Designing a nanobody against ribosomal protein bS18

The starting design is a 125-residue nanobody modelled against bS18, a protein of the bacterial small ribosomal subunit.

Target: MNKKSGRDSGLAMPKRRKSDPLVAAKIEFVDYKDVNLLRKFLSESGKILPARITGTSRTNQRMITKAIKRARAIGLLPFSGNS

Starting nanobody: QVQLVETGGGLVQAGGSLRLSCAASGRTISRYVMAWFRQAPGTEREFVALIESSGSTLYADSVKGRFVISRDNDKNMAYLQMNSLKSEDTAIYYCGAMLDSDDDGSSSGYQWRYWGQGTQVTVSS

Here is the predicted structure of the unmutated complex.
């Protein structure tokens, strides 16, 4: 698992293919209680980020979305941005 | 419009049991996530248990193994069986309902929209 092994200062990648964050982290199953992981897939306003923004595969996007919905339902994450 | 009414609260000794009921009216609950939350004085309302429209359940760690949520869609009811009660379970218990969304990637608009008035559970030691 690569944890920020390289600081990318000075390396501009103008059109880089995004990789699935869950694949990169070798995560096969998403724990809905892992709010630190889930927050990486939320905007600042709490909306679920589209897969094209995060690079998440279709299957993993569905898994993340289900986990976020459960975390919201039990109060671990806010519902999207509006009160 | 869904209206929710909780019943079954009361005074019980530690180690005892209570069964809470949540009667829904206005719409069938078959497409709703049903949940119980609780609030003790001076605290925020906290999640206790939920049951999805599929029948899948989630529990707060503090009640897992002691509480059982269930639903009866034909009677439009949700239930919370509370066993091995402790003094820290003392709270007002609220039934909540939220439409169970199956949207794949953008369903972030649903919130706990319907709440009952609450029923007091007091666990004496």
């Amino acid at each position: 698992m690569n944890k920020k092994s390289g600081r990318d200062s000075g390396l501009a990648m103008p059109k880089r293919r995004k990789s699935d964050p869950l694949v990169a982290a070798k995560i096969e199953f998403v724990d809905y209680k892992d709010v630190n992981l889930l927050r990486k897939f939320l905007s600042e306003s709490g909306k679920i980020l589209p897969a094209r923004i995060t690079g998440t595969s279709r299957t993993n996007q569905r898994m993340i979305t289900k986990a976020i919905k459960r975390a919201r339902a039990i109060g671990l994450l806010p519902f999207s941005g509006n009160s | 419009q869904v209206q929710l009414v909780e019943t079954g609260g009361g005074l019980v000794q530690a180690g005892g049991s209570l069964r809470l009921s949540c009667a829904a009216s206005g719409r069938t609950i078959s497409r709703y996530v049903m949940a119980w939350f609780r609030q003790a004085p001076g605290t925020e309302r906290e999640f206790v248990a939920l049951i999805e429209s599929s029948g899948s359940t989630l529990y707060a760690d503090s009640v897992k193994g002691r509480f059982v949520i269930s639903r009866d869609n034909d009677k439009n009811m949700a239930y919370l069986q509370m066993n091995s009660l402790k003094s820290e379970d003392t709270a007002i218990y609220y039934c909540g309902a939220m439409l169970d969304s199956d949207d794949d990637g953008s369903s972030s608009g649903y919130q706990w929209r319907y709440w009952g008035q609450g029923t007091q559970v007091t666990v004496s030691s």

Numbering is sequential along each chain, with no antibody scheme. In CDR3, M98, Q111 and W112 gather around the target's F79, while D103 and D104 reach its K69, T65 and R62. In CDR2, E52 forms a salt bridge with target R70, and L58 leans on target Y32 and R70. Framework residues F47 and D61 meet the target's I74 and K33.

All structures and binding effects here are predicted by computation, not measured in a laboratory. Each candidate is built from the best design so far, the reference, and compared with it. Mutations are always in the nanobody.

What does Q111→R do in CDR3? Prediction: it outperforms the start in silico and becomes the reference. Arginine keeps glutamine's contact with target F79 and adds a hydrogen bond to the backbone of target S80, plausibly through its longer reach. Nanobody D103 also gains a salt bridge with target K69, and Y110 settles against that lysine.

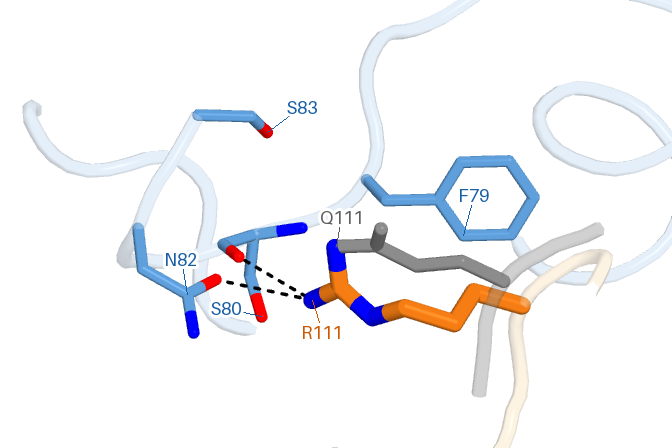
Q111→R near target F79 and S80, with the old side chain gray, the new one orange and target residues blue. Each close-up shows one of several predicted models, with close polar atoms joined by dashes; the text goes by what most predictions agree on, which may be fewer bonds.

How does E52→W + L58→F + Y110→Q fare across CDR2 and CDR3? Prediction: it ranks far lower. No reliable pose emerges, so the new contacts are unknown. Tryptophan cannot replace E52's salt bridge with target R70, but the other mutations could also be responsible.

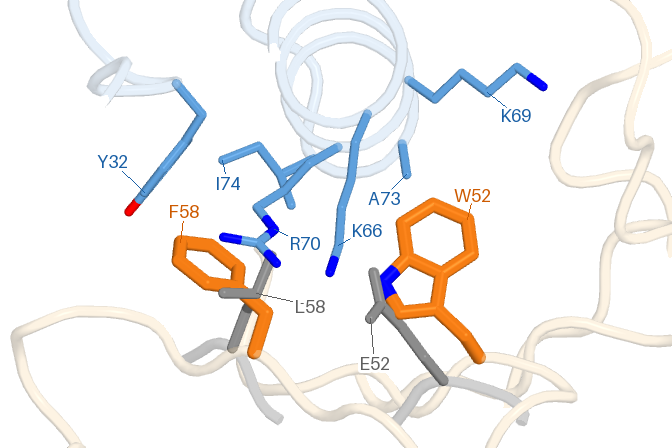
L58→F and E52→W near target Y32, R70 and I74.

What about D103→N + G105→L + Y110→L, all in CDR3? Prediction: this candidate is far inferior by the score. Its placement is too uncertain to read. It removes the charge and the ring that met target K69, and adds bulk at a glycine close to target R72.

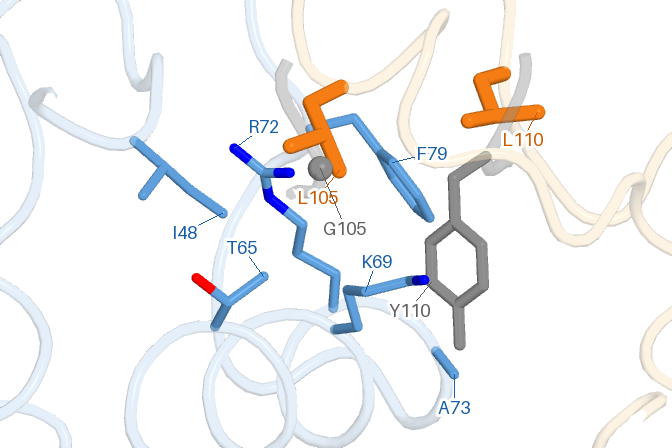
G105→L and Y110→L near target K69, R72 and F79.

How does L50→F + D103→S + Y110→R compare? Prediction: it underperforms by a wide margin. In CDR2, F50 reaches target R70, A73 and I74, more than leucine did. But S103 loses hold of target K69, and nanobody W112 leaves target F79. R110 lies against K69 and F79, adding positive charge to an already basic surface, which may be costly.

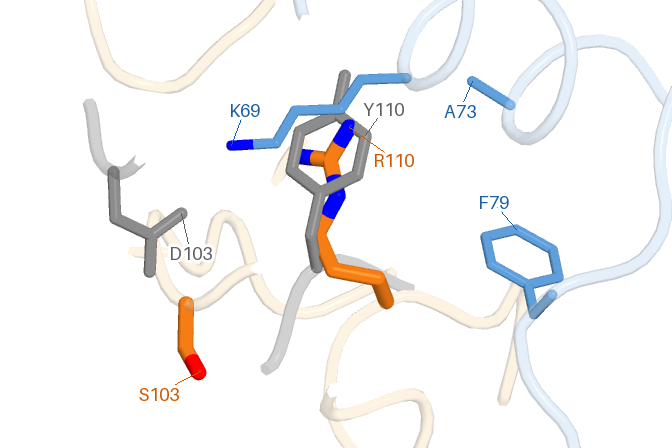
Y110→R and D103→S near target K69, A73 and F79.

What happens with V33→F + L58→V + S106→N, one in each CDR? Prediction: the candidate ranks higher, and all three mutations carry forward. F33 reaches target A73, which valine did not. V58 keeps target Y32 and R70 and adds I74. Unlike serine, N106 nestles against target K47 and I48, hydrogen bonding to the I48 backbone. Nanobody L50 and M98 gain hydrophobic contacts too, though D103 releases target K69. The broader interface probably helps, but no mutation can take sole credit.

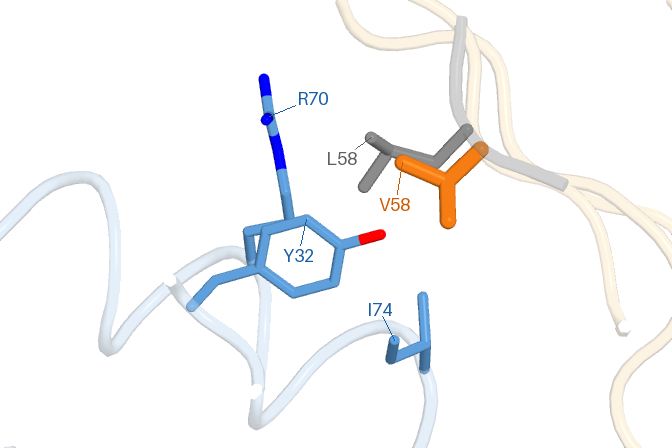
L58→V near target Y32, R70 and I74.

What does G105→Y + R111→F do to CDR3? Prediction: it is inferior by the score. Y105 touches target I48 but gives up glycine's backbone hydrogen bond to target R72. F111 keeps target F79 but cannot bond to S80, and nanobody Y110 loses its bond to the target's K69 backbone. The new rings apparently do not repay these losses.

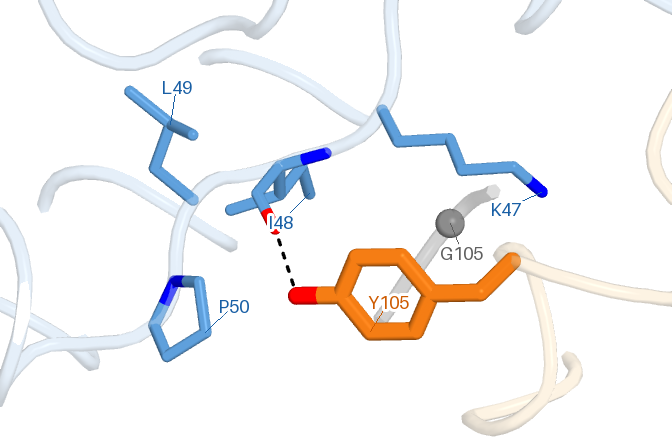
G105→Y near target K47 and I48, with the old binder laid onto the new pose.

And G105→D + R111→S at the same positions? Prediction: this pair ranks far lower. The same hydrogen bonds disappear, with D105 making no lasting contact and S111 keeping only target F79. Nanobody Y110 leaves target K69, and N106 loses its bond to target I48. An added acid is evidently not enough, even on this basic target.

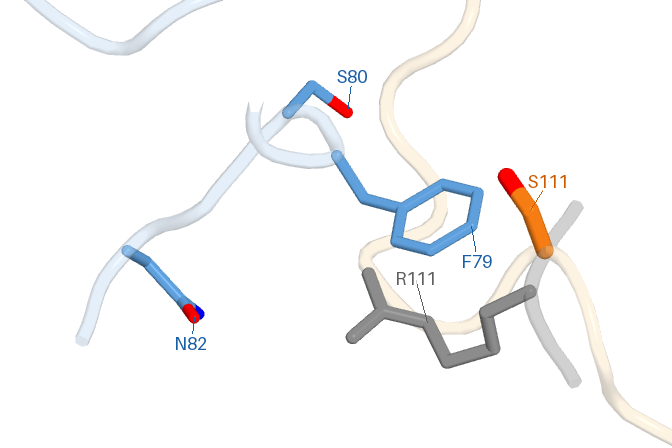
R111→S near target F79 and S80.

Where does F33→I + S101→G + Y110→S land? Prediction: it underperforms in silico. In CDR1, I33 loses target A73. In CDR3, G101 preserves the backbone bond to target K69, but S110 only grazes F79, where tyrosine covered target K69, R72 and F79. The salt bridge to K69 passes from nanobody D100 to D103. The missing rings are the likely cost.

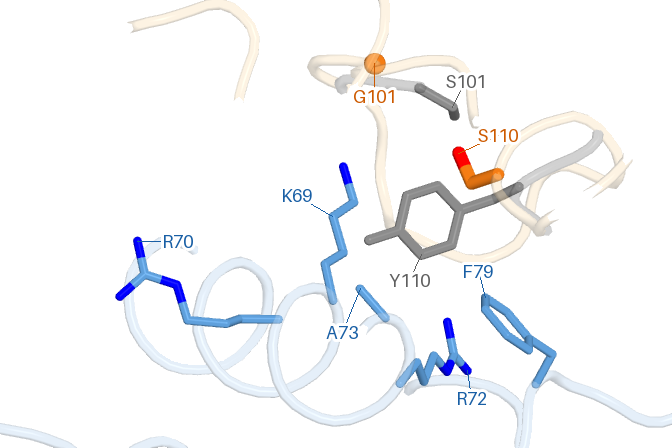
Y110→S and S101→G near target K69, R72 and F79.

What does S101→D do alone in CDR3? Prediction: it is about level with the reference, which stays. Aspartate keeps the backbone bond to target K69 and adds a salt bridge. Nanobody D100 already pairs with that lysine, so another acid may be redundant.

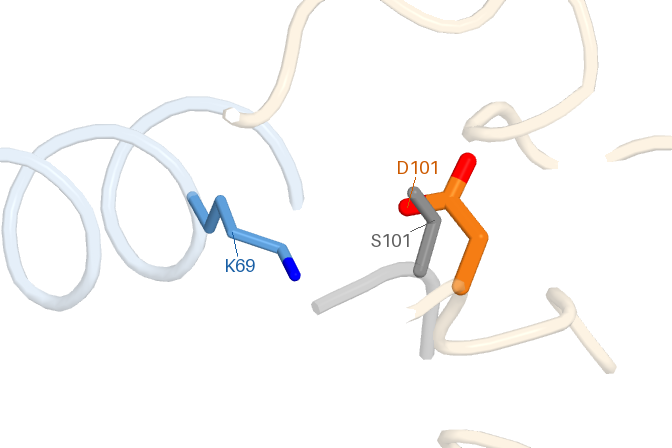
S101→D beside target K69.

How does L50→M + S101→A fare? Prediction: the candidate ranks lower. A101 retains the backbone bond to target K69, whose salt bridge again moves from D100 to D103. M50 keeps target A73 but loses I74, and nanobody F33 slips off A73. Branched leucine may fit this hydrophobic patch better than flexible methionine.

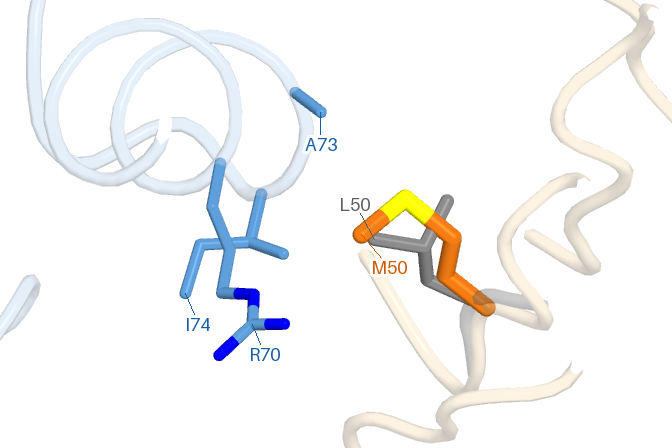
L50→M near target R70, A73 and I74.

What about V58→F + S101→Y + R111→E? Prediction: by the score, it is inferior. F58 keeps target Y32 and R70 but misses I74, while Y101 preserves the backbone bond to target K69. E111 stays against target F79 without bonding to S80, and nanobody Y110 loosens from target K69 and R72. Any of these losses could contribute.

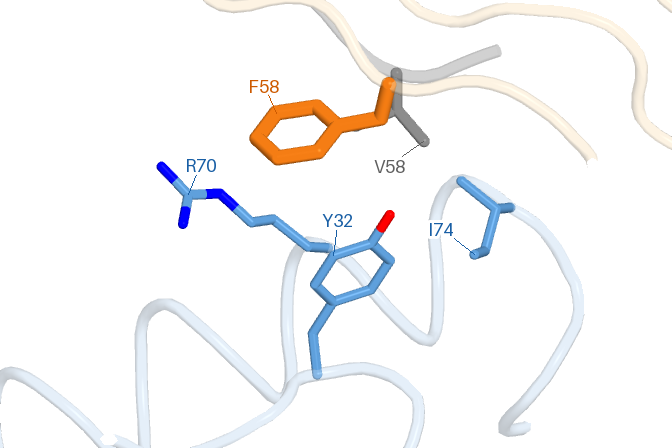
V58→F near target Y32, R70 and I74.

How does L50→W + S56→R + Y110→K compare? Prediction: it underperforms severely. The model finds no dependable pose. Tryptophan may crowd target A73 and I74, while the new positive charges, in CDR2 and CDR3, replace residues near the target's R70 and K69 and could be repelled.

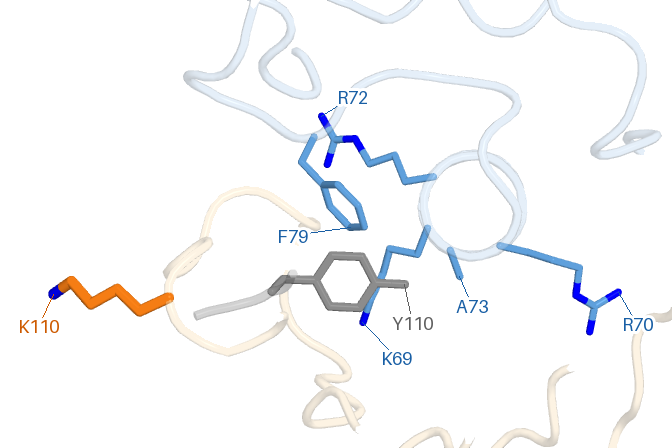
Y110→K near target K69, R72 and F79, with the variant laid onto the earlier design's pose.

What comes of D104→S + Y110→V + R111→K in CDR3? Prediction: it ranks far lower. The nanobody shifts, losing its holds on target I74, R72 and I48. S104 drops aspartate's faint contacts, and V110 only brushes target F79. K111 keeps F79 but misses S80, suggesting that charge alone does not reproduce arginine's role.

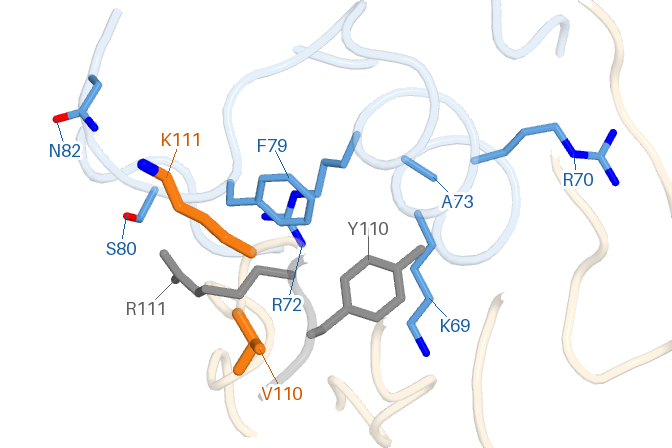
Y110→V and R111→K near target K69, F79 and S80.

Where does T28→S + Y110→F land? Prediction: it is superior by the score and becomes the reference. Position 28, in CDR1, has no stable target contact either way. F110 stays against target K69 and F79, though it loses tyrosine's hydrogen bond and, in this model, R72. The ring seems to matter more than the hydroxyl, but the contacts do not explain the gain.

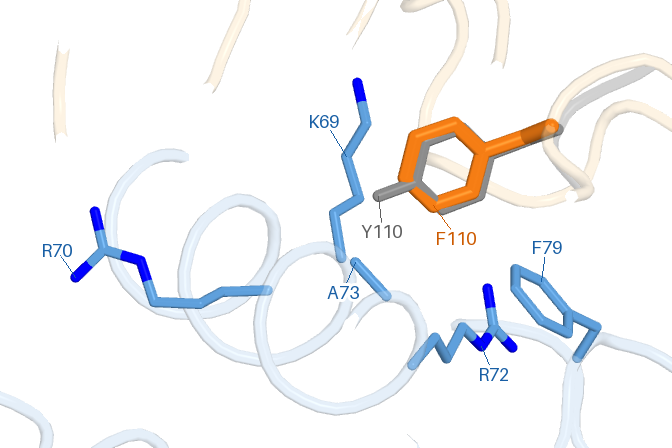
Y110→F near target K69, R72 and F79.

What does R31→N + S101→D + D103→N do? Prediction: it essentially ties with the reference and is not kept. Position 31, in CDR1, remains clear of the target. In CDR3, D101 loses the backbone bond to target K69, and N103 gains only a glancing contact with target T65.

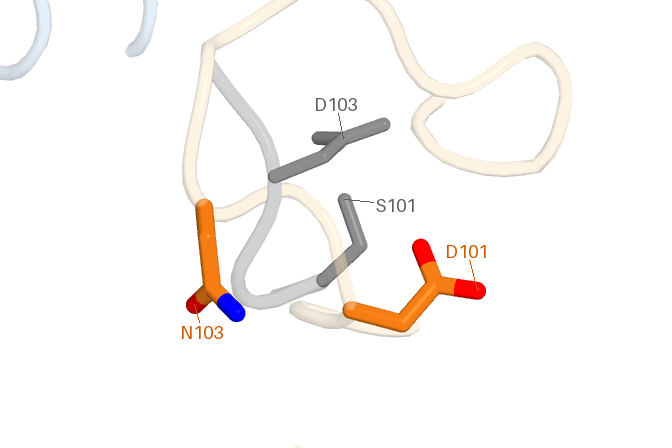
S101→D and D103→N, with no target residue close enough to draw.

How does F33→Y + L50→A + F110→L fare? Prediction: it falls far below the reference in silico. No trustworthy pose is available. All three mutations alter hydrophobic contacts, around target A73, I74 and F79, by adding a hydroxyl, shortening a side chain and removing a ring.

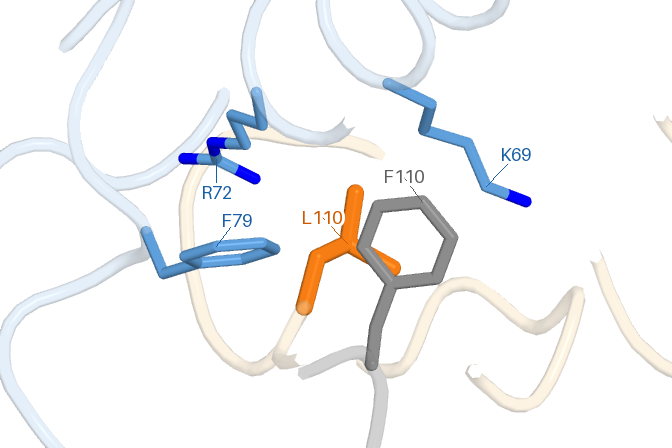
F110→L near target K69, R72 and F79, with the variant laid onto the earlier design's pose.

What happens with R31→N + S101→D + D102→K? Prediction: it outperforms the reference, and all three mutations are kept. D101 retains the backbone bond to target K69, while positions 31 and 102 have no lasting target contact before or after. The earlier tie had D103→N in place of D102→K, which points to the choice between these CDR3 mutations, though the contacts do not show why.

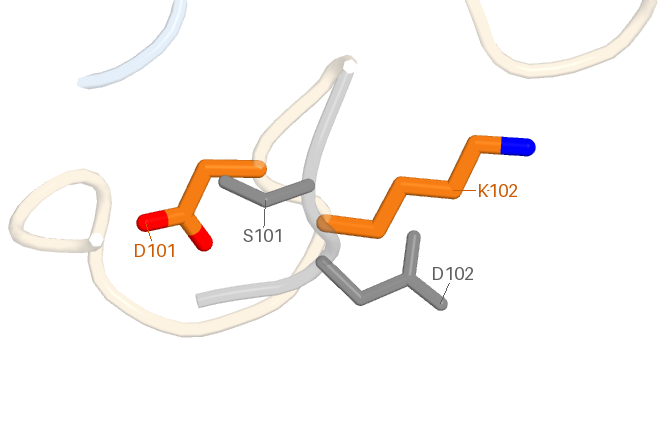
S101→D and D102→K, with no target residue close enough to draw.

This candidate is the best overall, ranking far higher than the start, with a confidently predicted interface. It carries T28→S + R31→N + V33→F + L58→V + S101→D + D102→K + S106→N + Y110→F + Q111→R.

Final nanobody: QVQLVETGGGLVQAGGSLRLSCAASGRSISNYFMAWFRQAPGTEREFVALIESSGSTVYADSVKGRFVISRDNDKNMAYLQMNSLKSEDTAIYYCGAMLDDKDDGNSSGFRWRYWGQGTQVTVSS

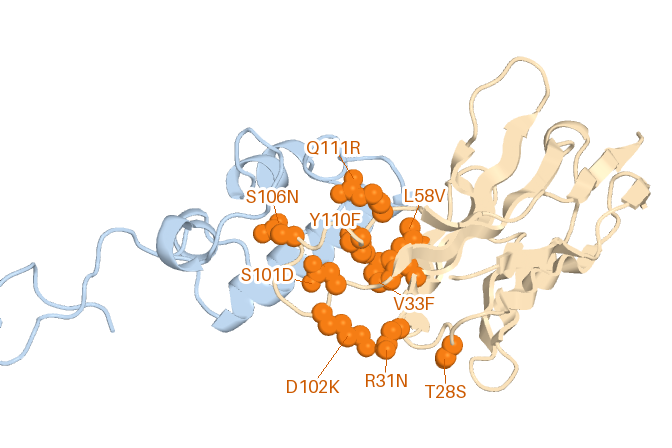
The final complex, with the target pale blue, the binder pale orange and side chains that differ from the start as orange spheres.

The predictions favor hydrophobic cover over the target's helical A73 and I74 and its loop residue F79, supplied by nanobody F33, F47, L50, V58, M98 and W112. They also favor an aromatic ring at 110 against target K69, R72 and F79. Around this core, nanobody R111, N106, G105 and D101 hydrogen bond to target S80, I48, R72 and K69 respectively, while the acids E52, D61 and D100 pair with target R70, K33 and K69.

The predictions disfavor candidates that lose the ring at 110, replace R111, G105 or L50, or put phenylalanine at 58, although these changes always came with other mutations. An extra salt bridge to target K69 brings no clear predicted benefit by itself.